# Designing a nanobody against an IS200-like transposase domain

The target is a transposase IS200-like domain-containing protein, and the sequence used may cover just one domain of it. The binding site is a largely helical surface with an adjoining loop, where lysines and arginines lie among hydrophobic side chains.

Target sequence: MSDLIHDRTTVYSIGYHIVWSVKYRKDVLIGKVEKSLKQILIDIANEKEFIIKEMEIMSDSVHLFVSAKPKYSPSYIYKMLKGISGRRLFIKYPGLKKKLYKGHLWNLQTYVETVGHISEDTIERYIQDQKKK

Starting nanobody (VHH): QVQLQESGGGLVQAGGSLRLSCAASGSISSLNIMGWYRQAPGKQRELVAAITSDGITNYANSVKGRFTISRDNAANTVYLQMNSLKPEDTAVYYCNVDDFRGDVMEGEYWGQGTQVTVSS

Predicted complex (target, then binder):
Amino acid sequence: MSDLIHDRTTVYSIGYHIVWSVKYRKDVLIGKVEKSLKQILIDIANEKEFIIKEMEIMSDSVHLFVSAKPKYSPSYIYKMLKGISGRRLFIKYPGLKKKLYKGHLWNLQTYVETVGHISEDTIERYIQDQKKK
Amino acid sequence: QVQLQESGGGLVQAGGSLRLSCAASGSISSLNIMGWYRQAPGKQRELVAAITSDGITNYANSVKGRFTISRDNAANTVYLQMNSLKPEDTAVYYCNVDDFRGDVMEGEYWGQGTQVTVSS
Repeated sequence: MSDLIHDRTTVYSIGYHIVWSVKYRKDVLIGKVEKSLKQILIDIANEKEFIIKEMEIMSDSVHLFVSAKPKYSPSYIYKMLKGISGRRLFIKYPGLKKKLYKGHLWNLQTYVETVGHISEDTIERYIQDQKKK
Repeated sequence: QVQLQESGGGLVQAGGSLRLSCAASGSISSLNIMGWYRQAPGKQRELVAAITSDGITNYANSVKGRFTISRDNAANTVYLQMNSLKPEDTAVYYCNVDDFRGDVMEGEYWGQGTQVTVSS
């Protein structure tokens, strides 16, 4: 119970199921590229204050369950994840340039579904109930 | 249009050092990758080192520990410090800039190349 109390900071999050694919569904996310992409996405999440709760990388697509503070729009979240990951993959695997279609690694479209939400009020009420003891 | 101005190549004895620089001028975004490739006669052009605008680097295995890439974002300039040079490092070195909008590469620019020759 006491481990749910935050040090004067109110924290809440919204969960998103995010999916995007490689342009033309090409099977490029395999082997070393897949392993690197997993680590790159973890690093981006840490840097941007996103929490990746689940991650599956298929040969042609990325599937994430991400939570983040409400101040981060879903479009900001997936733009950061796609943009930074694309550029970091290029620096590590310059040969990916040959697989681009008009400069694109990722399809423009991104599937986003809101999955869960923990309101600030819910977290605060739980914490306050602990303090009444 | 982006123009790349390379400098710092030349002839050096084995074990010596050289510092290459490349300044990008023209319209370039803050999201770019700058790097160095090299090509020896009869060989394919190969990556030497690259660096993102936020400082992420990659080096070819053959140069790790001897070469250091760095950049000055305000000057849009990339540097390659080459230490402990070997005759095998002899090649034309090309500056490369890949310019991005998000995850989309909108421009790929190459310098004219600068000769590096390492004598035994």

All structures and changes in binding described here come from computation, not measurement. Residues are numbered sequentially along each chain, not by an antibody convention. Edits are always in the binder, and each candidate is compared with the parent sequence, the best design up to that point.

1. The candidate combines L31D in CDR1 with D103Y in CDR3. L31 rests on the target's R87, and D103 on the target's W106. Put simply, the edits are predicted to make this binder stick more tightly, and both are carried forward. D31 adds a salt bridge to R87. Y103 lies against the target's Y78, K79, K82, W106 and L108 and hydrogen-bonds to the L108 backbone. Charge pairing and broader burial could both contribute, but their shares cannot be separated.

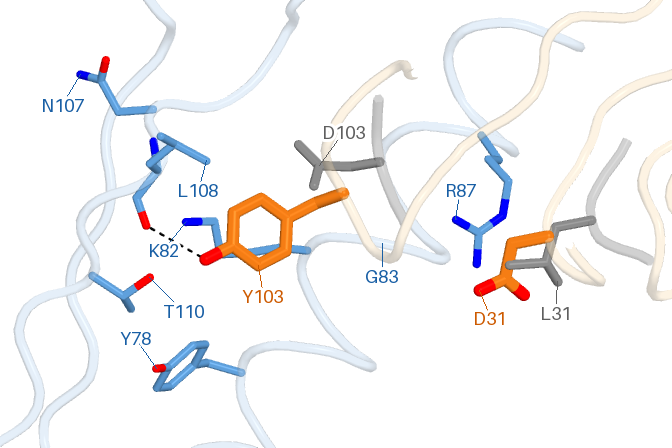
D103Y and L31D near the target's Y78, K82, R87 and L108, with old side chains gray, new ones orange and target residues blue. Only one of the repeated predictions is pictured each time, with dashes for its possible hydrogen bonds; only those that persist from model to model count as bonds in the text.

2. D98K and V104L both change CDR3. D98 forms a salt bridge with the target's K97, while V104 only grazes the target's H104 and L108. The predicted effect on binding, judged against the parent sequence, is a large reduction. No reliable binding arrangement emerges, so new contacts cannot be described. A lysine facing K97 would turn attraction into repulsion, though V104L may also matter.

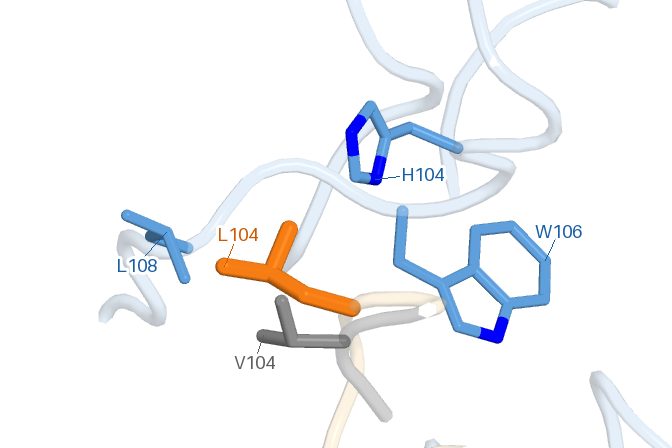
V104L by the target's H104, W106 and L108, with the candidate overlaid on the earlier design's pose.

3. A50G and I56W lie in CDR2, where A50 contacts the target's I91 and I56 the target's R88. Once they are made, the modelled interaction is strengthened, and both join the parent sequence. G50 all but leaves I91, while W56 covers both R88 and I91. The broad indole plausibly suits this patch of arginine and aliphatic surface, although neither edit is tested alone here.

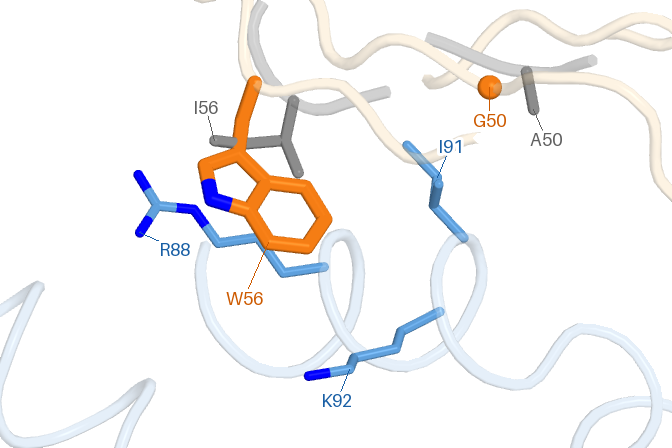
I56W and A50G with the target's R88, I91 and K92.

4. F100Y adds a hydroxyl to a CDR3 ring that lies against the target's R87 and F90. Relative to the parent sequence, it is likely about neutral for binding, and F100 stays. Y100 retains R87 and hydrogen-bonds to the backbone of the target's G103, but no longer contacts F90. The new bond may simply offset the packing lost here and nearby.

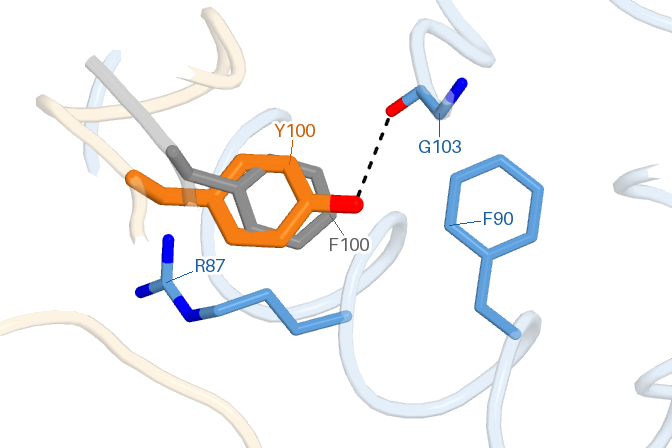
F100Y with the target's R87, F90 and G103.

5. D99L replaces a CDR3 residue that has no persistent contact with the target. With this edit, the binder's predicted hold tightens, and L99 is carried forward. The leucine makes no lasting contact either, so any effect is presumably indirect, perhaps through loop shape. Elsewhere, the binder's I33 gains the target's F90 and its T52 gains R87, while its M105 leaves F90.

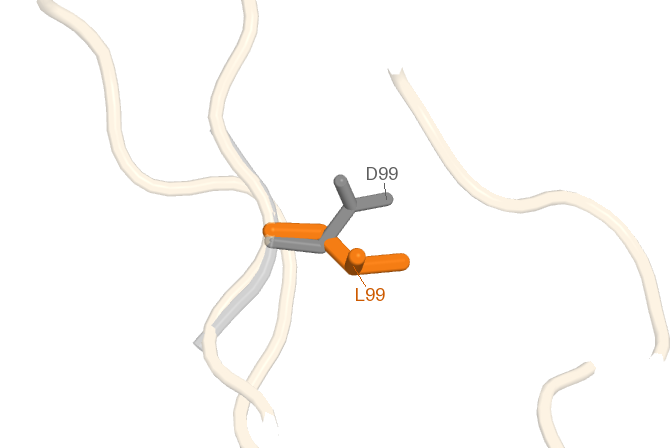
D99L, with no target residue near enough to be drawn.

6. M105Y changes a CDR3 methionine that touches the target's K97 and G103. Following the edit, the modelled complex shows essentially unchanged binding, and M105 remains. Y105 also reaches the target's F90 and K102, but the binder's I33 loses F90. The ring may be redistributing packing more than adding to it.

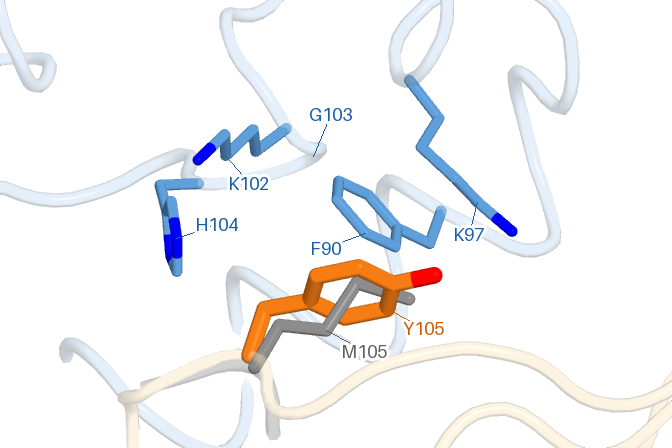
M105Y among the target's F90, K97, K102 and G103.

7. The candidate pairs D31E with F100I. D31 both packs and pairs its charge with the target's R87, and F100 touches R87 and F90. In short, this binder is predicted to stick much less tightly. E31 keeps only the salt bridge, I100 touches only R87, and several CDR2 contacts disappear. A branched side chain may be a poor substitute for a flat ring, though the longer acid could share responsibility.

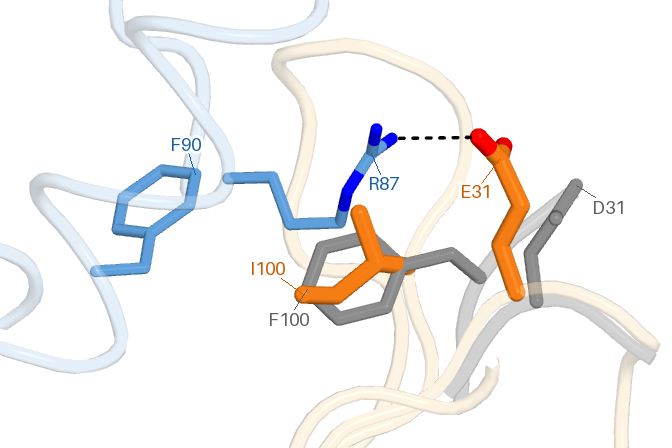
F100I and D31E by the target's R87 and F90, with the old binder overlaid on the new pose.

8. Y103D and M105L alter CDR3. Y103 spans the target's Y78, K79, K82, W106 and L108, and M105 touches the target's K97 and G103. The computed effect on binding is a steep reduction. D103 reaches only W106, whereas L105 keeps the methionine's partners and adds a backbone hydrogen bond. Loss of the tyrosine's wide footprint is therefore the likelier cause.

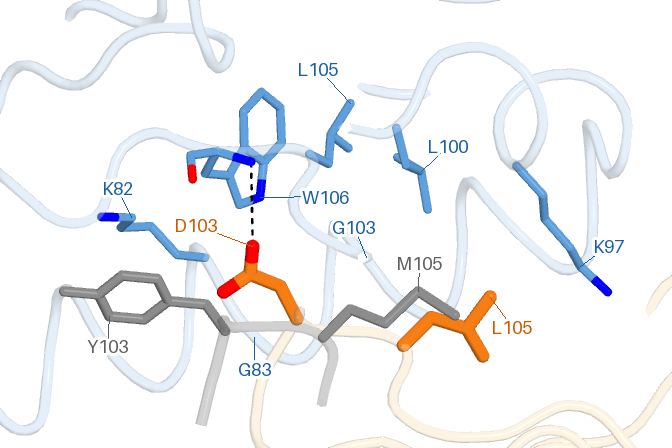
Y103D and M105L near the target's K82, K97, G103 and W106.

9. N32G removes a CDR1 side chain that merely brushes the target's R87. Once it is made, the predicted interaction is undermined. G32 has no stable contact, and the binder's I33, L47 and T52 lose packing on the target's F90, I91 and R87 respectively. Glycine's flexibility may unsettle a loop that positions other residues.

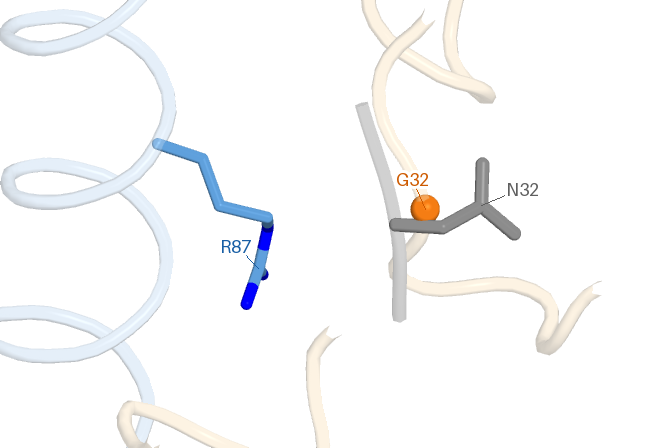
N32G beside the target's R87.

10. D98E accompanies F100S. D98 pairs with the target's K97, and F100 rests on R87 and F90. Together they are likely detrimental to binding relative to the parent sequence. E98 preserves the salt bridge and reaches F90, while S100 trades its packing for a hydrogen bond to R87. Since the charge pair survives, the missing ring is the more plausible cause.

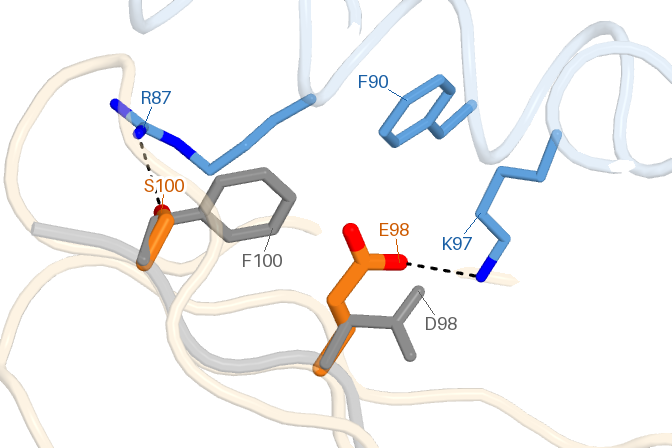
D98E and F100S with the target's R87, F90 and K97.

11. S53D and N58G fall in CDR2. S53 scarcely meets the target's R87, while N58 packs against the target's I91 and hydrogen-bonds to its backbone. With these edits, the predicted hold is about the same, and neither is kept. D53 gains a salt bridge to R87, and G58 nearly loses touch with I91. A gain and a loss may be cancelling.

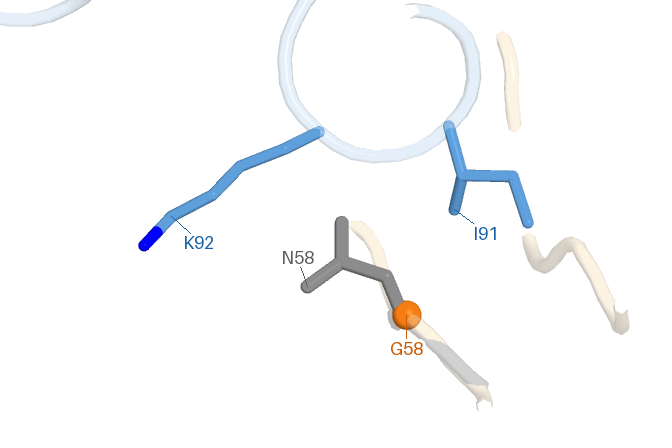
N58G next to the target's I91 and K92.

12. D31E and N58Q each lengthen a side chain. D31 pairs with the target's R87, and N58 bonds to the backbone of the target's I91. Following the edits, the complex shows impaired binding in the model. E31 keeps its R87 contacts, while Q58 touches I91 and K92 but lacks the hydrogen bond. That bond may need asparagine's shorter reach, though D31E cannot be excluded as a cause.

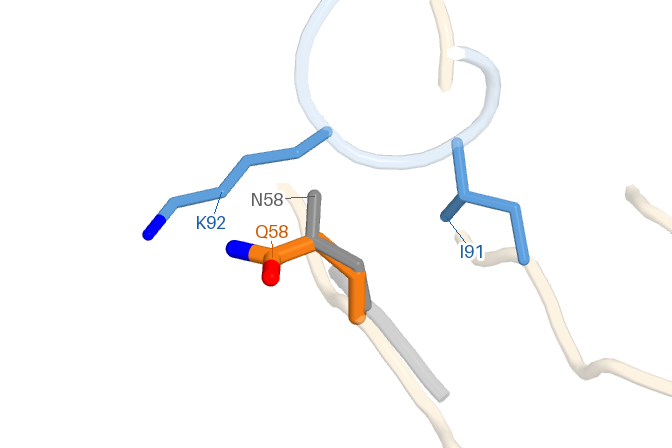
Close-up of N58Q at the target's I91 and K92.

13. F100I is combined with E108K, also in CDR3. F100 contacts the target's R87 and F90, and E108 forms a salt bridge with the target's K97. Put simply, the binder is expected to stick far less tightly. Its placement on the target is too uncertain to read contacts from. Ring loss and repulsion from K97 are both plausible reasons.

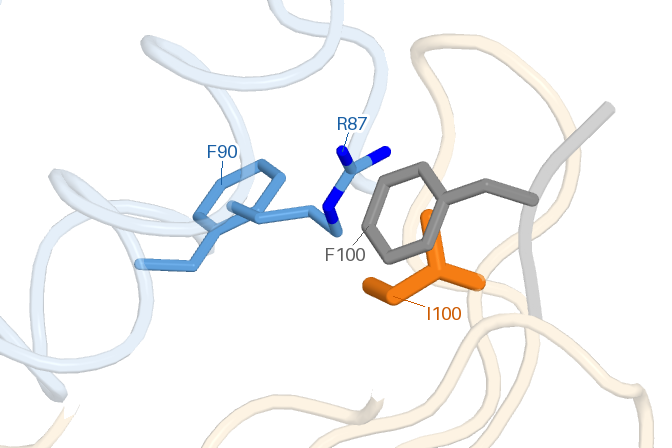
F100I with the target's R87 and F90.

14. The edits are G50A and F100E. G50 hardly reaches the target's I91, and F100 lies on R87 and F90. Their predicted effect on binding is a large reduction. A50 regains I91, and E100 forms a salt bridge with R87, but it loses F90 and the binder's G102 loses its backbone hydrogen bond to R87. Charge pairing seems not to replace the ring, although the alanine's part is unresolved.

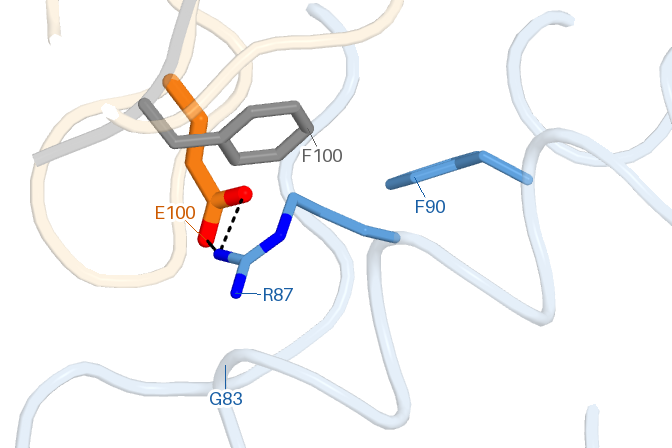
F100E near the target's G83, R87 and F90.

15. D31E is paired with F100L. Both original residues touch the target's R87, and F100 also touches F90. Once the edits are made, the computed interaction is severely undermined. E31 keeps only its salt bridge, L100 touches only R87, and the binder's D54 switches its salt bridge from R88 to R87. Hydrophobicity alone may not suffice at position 100, but D31E again clouds the attribution.

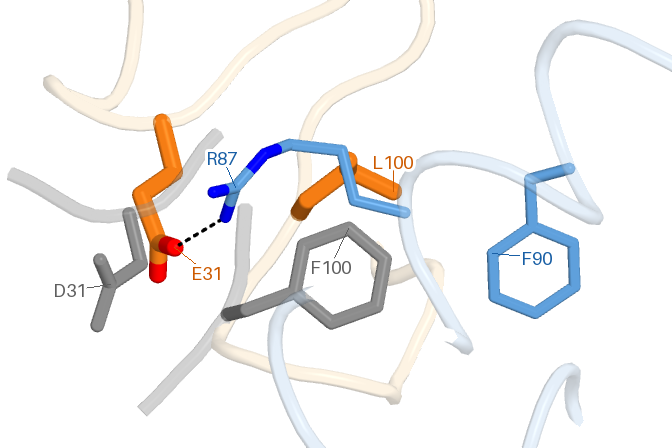
F100L and D31E beside the target's R87 and F90.

16. M105W puts an indole where methionine contacts the target's K97 and G103. Relative to the parent sequence, it is likely detrimental to binding. W105 reaches the same target residues as the tolerated tyrosine, so its own contacts do not explain the difference. Its bulk may shift the binder, whose I33, T52 and W56 each lose some packing.

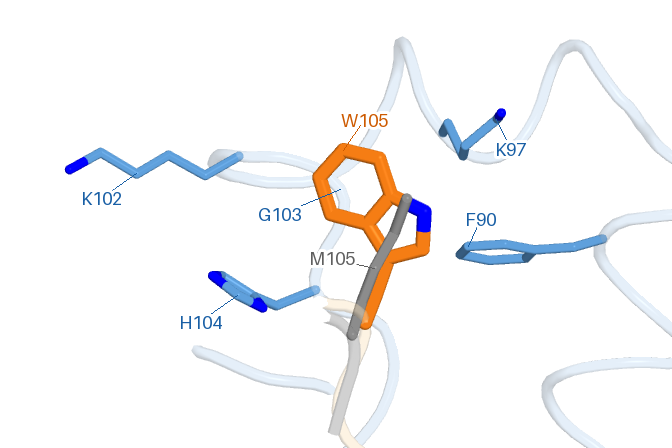
M105W among the target's F90, K97, K102 and G103.

17. W56Q replaces the CDR2 tryptophan that, in the parent sequence, covers the target's R88, I91 and K92. With this edit, the predicted hold loosens greatly. Q56 touches only R88, as the original isoleucine did. Because the edit stands alone, it supports the inference that broad coverage of this helical patch matters.

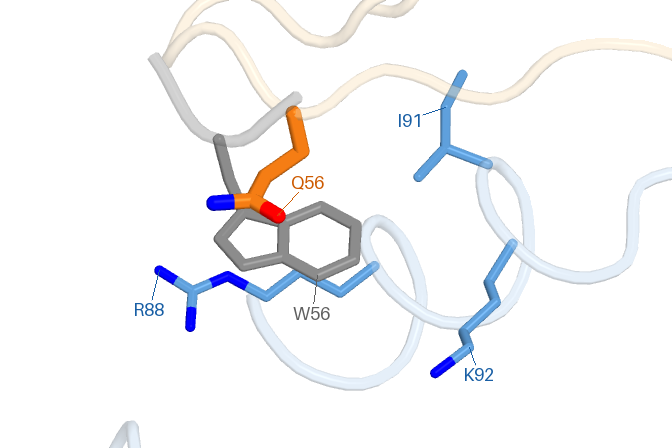
W56Q with the target's R88, I91 and K92.

The best design overall is candidate 5, which carries L31D, A50G, I56W, D99L and D103Y. It is predicted to bind far better than the starting nanobody, and its interface is modelled with confidence.

Final sequence: QVQLQESGGGLVQAGGSLRLSCAASGSISSDNIMGWYRQAPGKQRELVAGITSDGWTNYANSVKGRFTISRDNAANTVYLQMNSLKPEDTAVYYCNVDLFRGYVMEGEYWGQGTQVTVSS

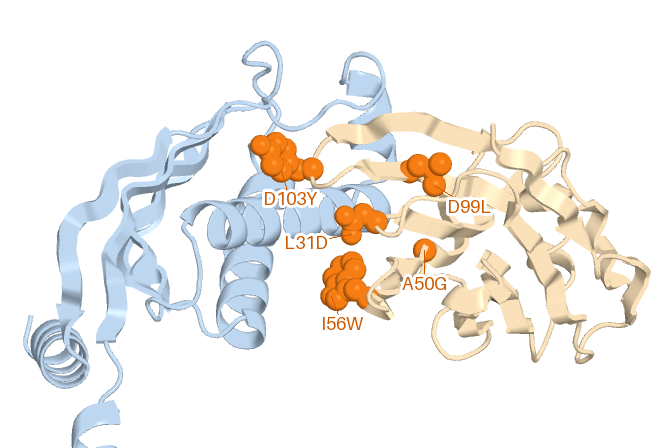
The whole final complex, with the target pale blue, the binder pale orange and side chains that differ from the start as orange spheres.

For this target, the predictions favor aromatic side chains at three binder positions: tryptophan at 56 over the target's R88, I91 and K92, phenylalanine or tyrosine at 100 against R87, and tyrosine at 103 between the helix bearing Y78 and the loop bearing W106. The evidence is most direct at 56, since the edits at 103 and the non-aromatic ones at 100 always have a partner.

Around these rings, the favored design sets acids against the target's basic residues: D31 with R87, D54 with R88, and D98 and E108 with K97. The binder's I33 and framework L47 cover the hydrophobic stretch of F90, I91 and P94, and its N58 bonds to the I91 backbone. Leucine is favored over aspartate at 99 despite making no steady contact, and methionine or tyrosine suits 105.

The predictions argue against glycine at 32, glutamine at 56 and tryptophan at 105. With the caution due to paired edits, they also discourage lysines facing K97, non-aromatic residues at 100, aspartate at 103, and longer side chains in place of D31 and N58.